# Design review: a nanobody against a chalcone isomerase domain-containing protein

The target is a chalcone isomerase domain-containing protein from a Candidatus Competibacteraceae bacterium, and the binder is a 125-residue nanobody. All structures and binding effects described here are computed, and none has been measured.

Target sequence: MLDNVQLARNGEGVRKRFGMDIYEMAFYLSRATADAKQAIALPGPKQLRFVAQRRLGGGMLGTALLNGMRKNLPAGQEAFYLPYIGEIVKIFKTEPDIREGQTFRIDLLPNRGTHFYIDDKLKGKPIQASGFNEAVLGIWLGRRPVDVDLKRNLLAGAA

Starting design: QVQLQESGGGLVQAGGSLRLSCAASGRNLDDLIIGWFRQAPGKEREFVATIFWFVPLTYYTDSVKGRFTISRDNAKNTVYLQMNSLKPDDTAVYYCAARPLNRGDVTKPESYQYWGQGTQVTVSS

Residues are numbered sequentially along each chain, without an antibody numbering scheme. The starting design sits against a helical part of the target. In CDR1, D31 forms a salt bridge with target K90, and I33 rests on target P83. CDR2 lays F52, F54, V55, L57 and Y59 across target residues including L66, L82, G86, V89 and T94, while the backbone of T58 hydrogen-bonds to target R70. In CDR3, N102 hydrogen-bonds to target E87, D105 lies against target A79 and F80, and V106 makes a backbone-to-backbone hydrogen bond with that same A79.

Each step makes replacements in the template, meaning the best design so far.

Step 1. Were the binder to take on R99M, N102A and V106M, the predicted result would be an improvement in binding. In CDR3, R99 only grazes target P83, whereas M99 settles against it, as suits a nonpolar side chain beside a proline ring. A102 gives up the hydrogen bond to target E87, but bonds backbone to backbone with P83 and touches Y84 and E87. M106 keeps the valine's contacts. Binder L101 also gains target G86 and K90, while CDR2 loses a few contacts. A closer CDR3 fit may explain the gain, though no single replacement can be credited. This variant becomes the template.

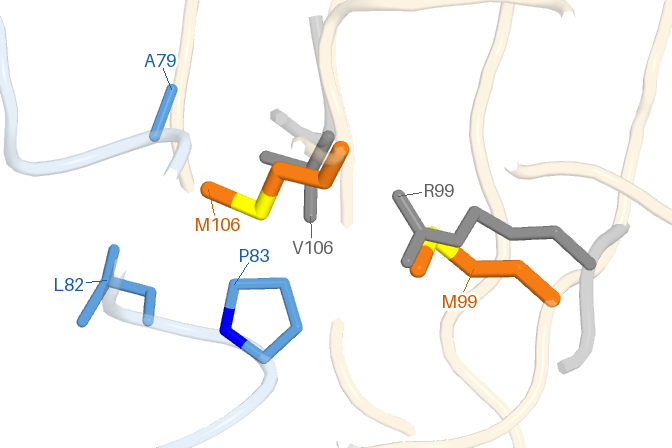
V106M and R99M beside target A79, L82 and P83, with old side chains in gray, new ones in orange and target residues in blue. Dashes in these pictures mark polar contacts in a single prediction; the text counts only contacts that most of the models share.

Step 2. The variant with M99D, A102N and M106L is predicted to bind far more weakly than the template. It yields no reliable docked arrangement, so its contacts cannot be read. Putting a charged aspartate where methionine covers target P83 is a plausible cost, but the other two CDR3 replacements could contribute. The template stays.

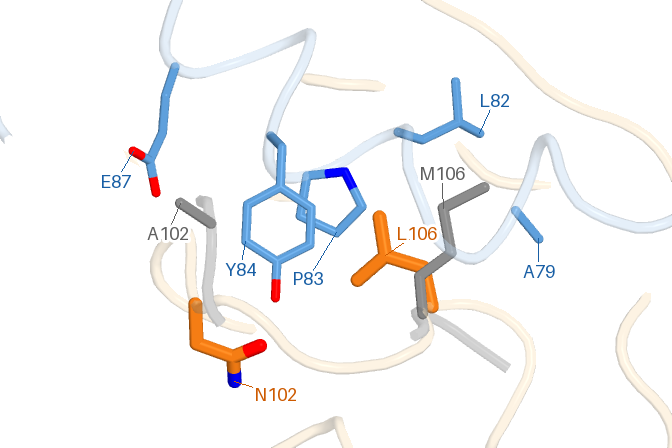
M106L and A102N with target A79, L82, P83, Y84 and E87.

Step 3. For D31Y with P100E, the computed verdict is beneficial. Y31 trades the CDR1 salt bridge for broader contact with target K90, K93 and T94. An aromatic ring can lie along the hydrocarbon stems of lysines, which may repay the loss of an exposed charge pair. Position 100 in CDR3 has no lasting target contact as either residue, but could affect loop shape, so the credit cannot be divided. Binder T58 also regains the bond to target R70 that it lost in step 1. Both replacements enter the template.

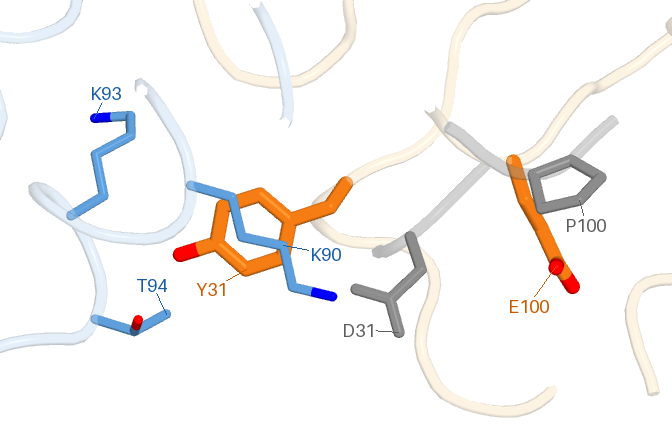
D31Y and P100E with target K90, K93 and T94.

Step 4. If the binder is given Y31Q and G104A, it is expected to bind much worse. Q31 holds none of the tyrosine's contacts. In CDR3, A104 loses the glycine's backbone hydrogen bond to target Y84 and merely brushes P83. Binder I33 and F54 lose contacts too. Glycine allows backbone shapes that other residues resist, so even a methyl group may disturb this loop, although the two effects are not separated. Neither replacement is kept.

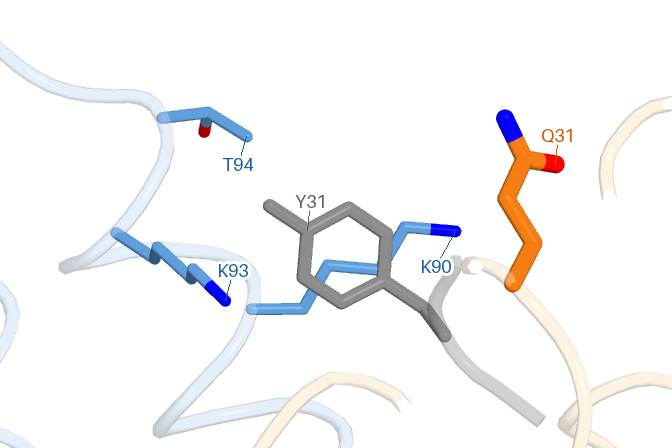
Y31Q with target K90, K93 and T94.

Step 5. Against the target, L57W with G104P makes for a worse binder in the model. The larger W57 in CDR2 keeps target L66 and L82, leaves R70, and reaches I85, G86 and V89. P104 touches target F80 and Y84 but lacks the hydrogen bond to Y84, and proline has no backbone NH to offer. Binder T58 also loses its bond to R70. The wider hydrophobic contact evidently does not offset the pair's costs, and the template is unchanged.

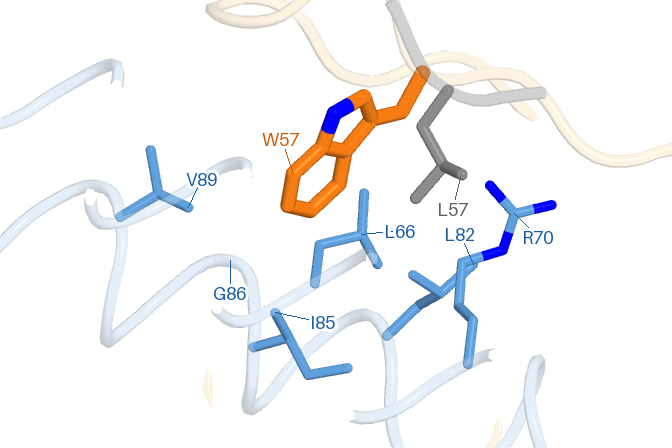
L57W among target L66, R70, L82, I85, G86 and V89.

Step 6. Were the binder to take on R103G alone, the predicted result would be a loss of binding. R103 makes only glancing contact with target Y84, yet its removal costs both CDR3 neighbors their backbone hydrogen bonds: A102 to target P83, and G104 to target Y84. A second consecutive glycine probably leaves the loop too flexible. A residue can therefore matter while contributing little direct contact. R103 stays.

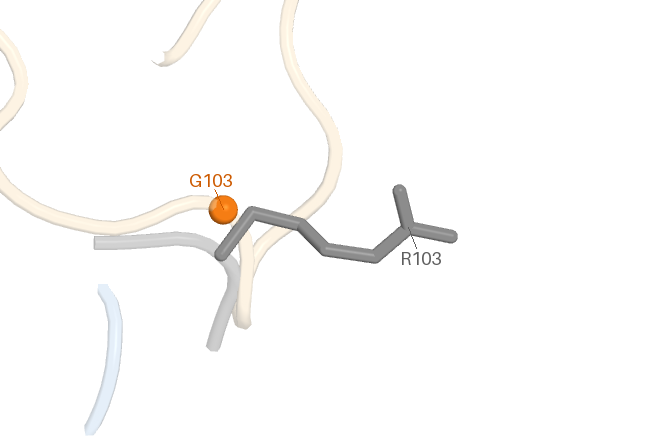
R103G, with no target residue near enough to be drawn.

Step 7. The variant carrying Y31L, F54L and G104K has far weaker predicted binding than the template. The model cannot place it on the target with confidence. The replacements remove the rings that meet target K90, K93 and T94 from CDR1 and G86, V89 and K93 from CDR2, and put a long charged side chain on the CDR3 glycine. Any of these could be responsible, and all are dropped.

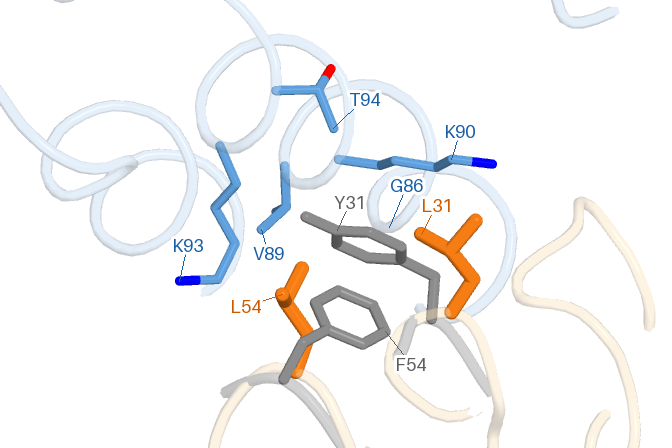
F54L and Y31L, laid onto the template's pose, with target G86, V89, K90, K93 and T94.

Step 8. For V55L, L101I and D105E, the computed verdict is strongly detrimental. L55 in CDR2 makes firmer contact with target V89. In CDR3, however, I101 loses target G86, and E105 loses A79 while keeping F80. Binder Y31 and F54 both let go of target K93, and L57 of L66. Earlier branching at 101 and extra length at 105 may unseat the loop, so chemically conservative replacements are not necessarily harmless together. The template stands.

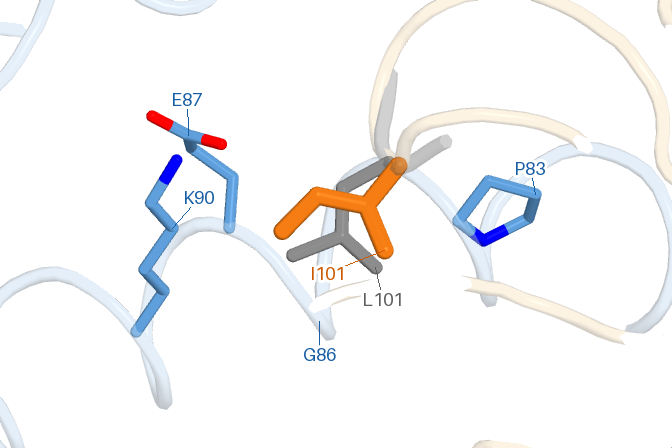
L101I with target P83, G86, E87 and K90.

Step 9. If the binder is given Y31E and M106F, it is expected to bind about as well as before. E31 finds no stable contact, despite the nearby target lysines. F106 preserves the backbone bond to target A79 and the contact with A79 and P83. In CDR2, Y59 gains a hydrogen bond to target E78, while L57 loses L66 and L82. Gains and losses may cancel, but the tyrosine's contacts are evidently not indispensable in this combination. The template is retained.

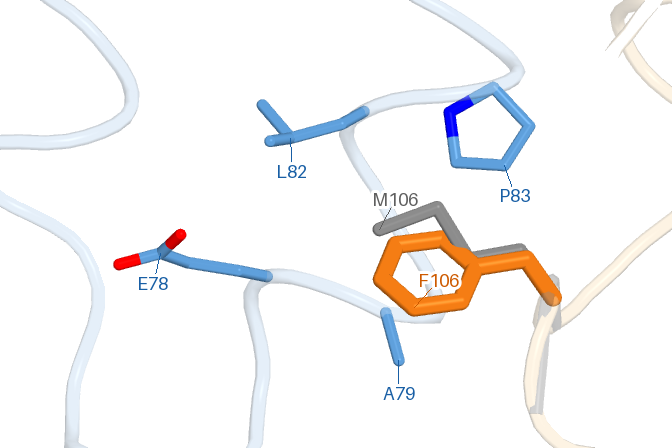
M106F with target E78, A79, L82 and P83.

Step 10. Against the target, Y31D, A102N and E110S make for a worse predicted binder. Two starting residues return without their original polar bonds: D31 touches target K90 with no salt bridge, and N102 touches Y84 and E87 with no hydrogen bond. The backbone bond from 102 to target P83 also disappears. Position 110 in CDR3 stays out of steady contact. The narrower reach at 31 and the lost backbone bond are plausible causes. Nothing is carried forward.

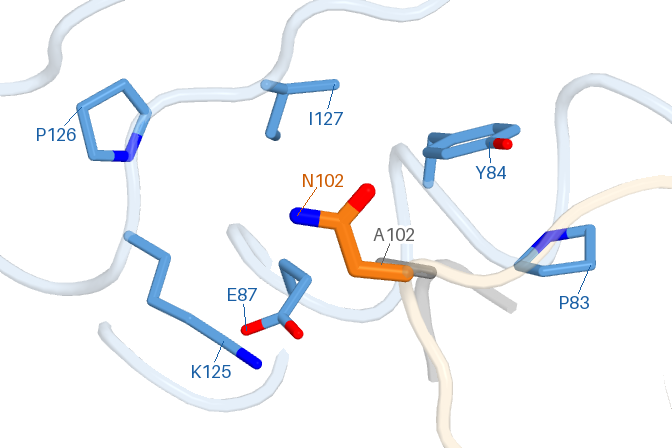
A102N with target P83, Y84, E87, K125, P126 and I127.

Step 11. Were the binder to take on V55I, the predicted result would be stronger binding. V55 only skims target T63, L66 and V89, whereas I55 rests properly against V89. Isoleucine keeps valine's branching and adds one carbon, which probably fills a small hydrophobic gap. The gain belongs to this replacement alone, and comes even though binder Y31 and F54 lose target K93 and T58 loses its bond to R70. This variant becomes the template.

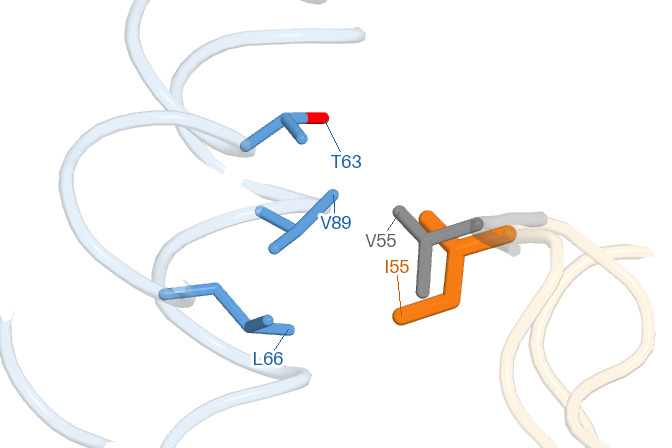
V55I with target T63, L66 and V89.

Step 12. The variant with Y31L and F54M is predicted to bind more weakly than the template. L31 keeps target K90 but loses T94. M54 moves off target G86 and V89 toward K90 and K93, with a backbone hydrogen bond to K93. Binder L101 loses target E87. The new bond seems a poor exchange for the coverage the two rings provide, and both rings stay.

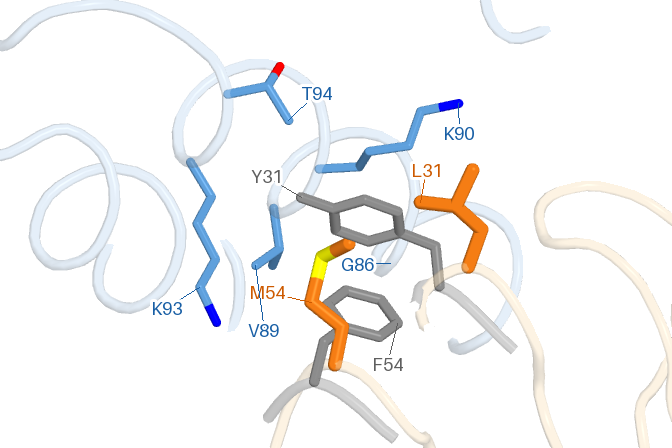
F54M and Y31L with target G86, V89, K90, K93 and T94.

Step 13. For A102L, the computed verdict is inconsequential. The leucine keeps target Y84 and extends to E87, K125 and I127, but the backbone hydrogen bond to P83 is lost. There is room here for a larger side chain, and its added contact may simply balance the missing bond. The template keeps A102.

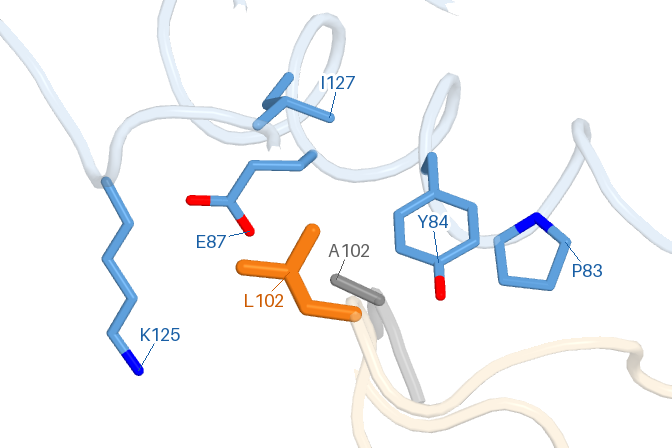
A102L with target P83, Y84, E87, K125 and I127.

Step 14. If the binder is given F54I, G104S and D105E, it is expected to bind far worse. I54 keeps target V89, leaves G86, and gains K90 and K93, including a backbone bond to K93. S104 loses the hydrogen bond to target Y84 and makes only faint contacts, while E105 keeps A79 but loses F80. Disruption of CDR3 is a plausible cause, though the missing CDR2 ring may share the blame. The variant is set aside.

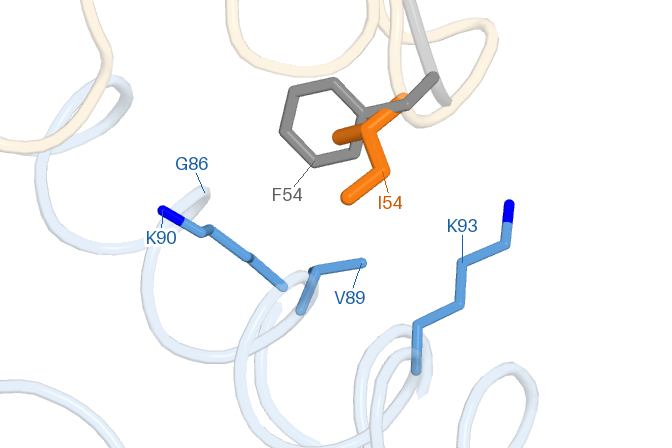
F54I with target G86, V89, K90 and K93.

Step 15. Against the target, Y31W makes for an essentially unchanged binder in the model. W31 keeps target K90 and T94 and adds K93, and binder A102 picks up target E87. These extra contacts bring no clear benefit, suggesting that either ring serves this lysine-rich patch. Y31 remains.

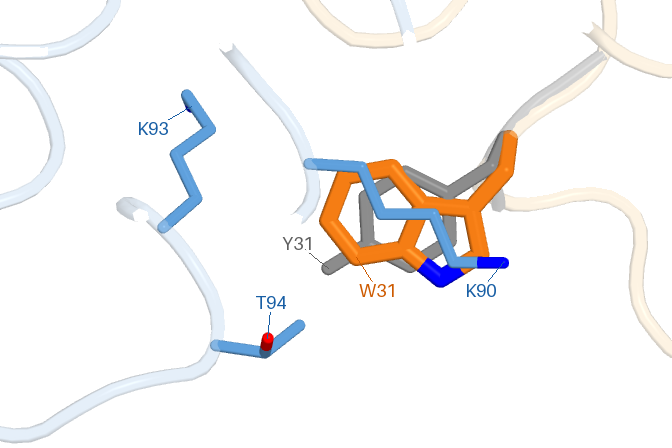
Y31W with target K90, K93 and T94.

Step 16. Were the binder to take on F54W and M106Y, the predicted result would be a large loss of binding. W54 still meets target G86 and V89, and Y106 keeps the backbone bond to A79 and the contacts with A79, L82 and P83. Binder Y59 leaves A79 and gains hydrogen bonds to target R70 and E78. These contacts do not explain the loss. Neither replacement is kept.

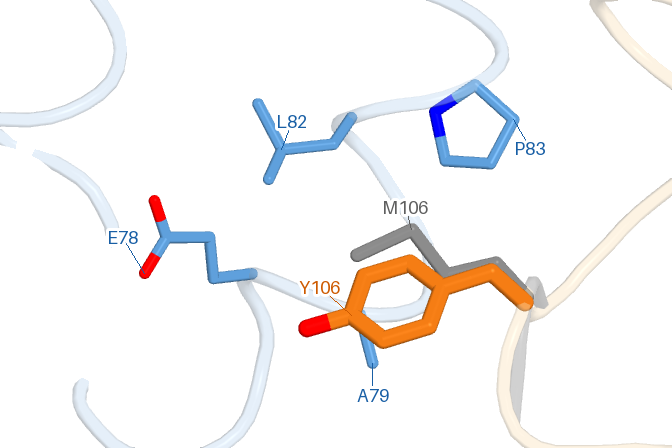
M106Y with target E78, A79, L82 and P83.

The best design overall is the template from step 11, which carries D31Y, V55I, R99M, P100E, N102A and V106M. It is predicted to bind far better than the starting design, with a confidently modelled interface.

Final design: QVQLQESGGGLVQAGGSLRLSCAASGRNLDYLIIGWFRQAPGKEREFVATIFWFIPLTYYTDSVKGRFTISRDNAKNTVYLQMNSLKPDDTAVYYCAAMELARGDMTKPESYQYWGQGTQVTVSS

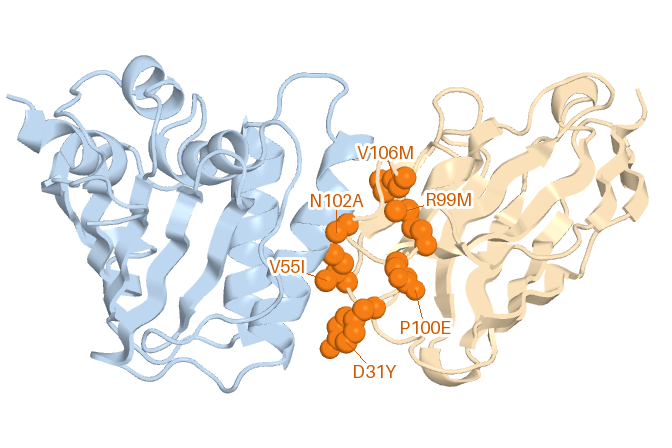
The whole final complex, with the target in pale blue, the binder in pale orange and side chains that differ from the start as orange spheres.

The predictions favor a binder that covers the target's helical surface from A79 to T94 with mostly nonpolar side chains and holds it through CDR3 backbone hydrogen bonds. Target P83 is central, met by binder I33, M99 and M106, while F52 and L57 cover target L82. Target G86 and V89 suit phenylalanine at 54, and V89 suits isoleucine at 55, the one improvement traced to a single replacement. Tyrosine or tryptophan at 31 serves target K90 and T94, although a variant without a ring there also holds level.

In CDR3, the favored arrangement has backbone bonds from A102 to target P83, G104 to target Y84 and M106 to target A79. L101 lies across target G86, E87 and K90, and D105 against A79 and F80. Position 102 tolerates leucine, and 106 accepts phenylalanine in the one combination tried.

The predictions argue against glycine at 103. They also discourage replacing F54, G104 or D105, since every variant that does so fares worse, though always with other replacements alongside. Added bulk or extra contacts alone are a poor guide on this surface, where the models favor a close fit and a CDR3 that keeps its shape.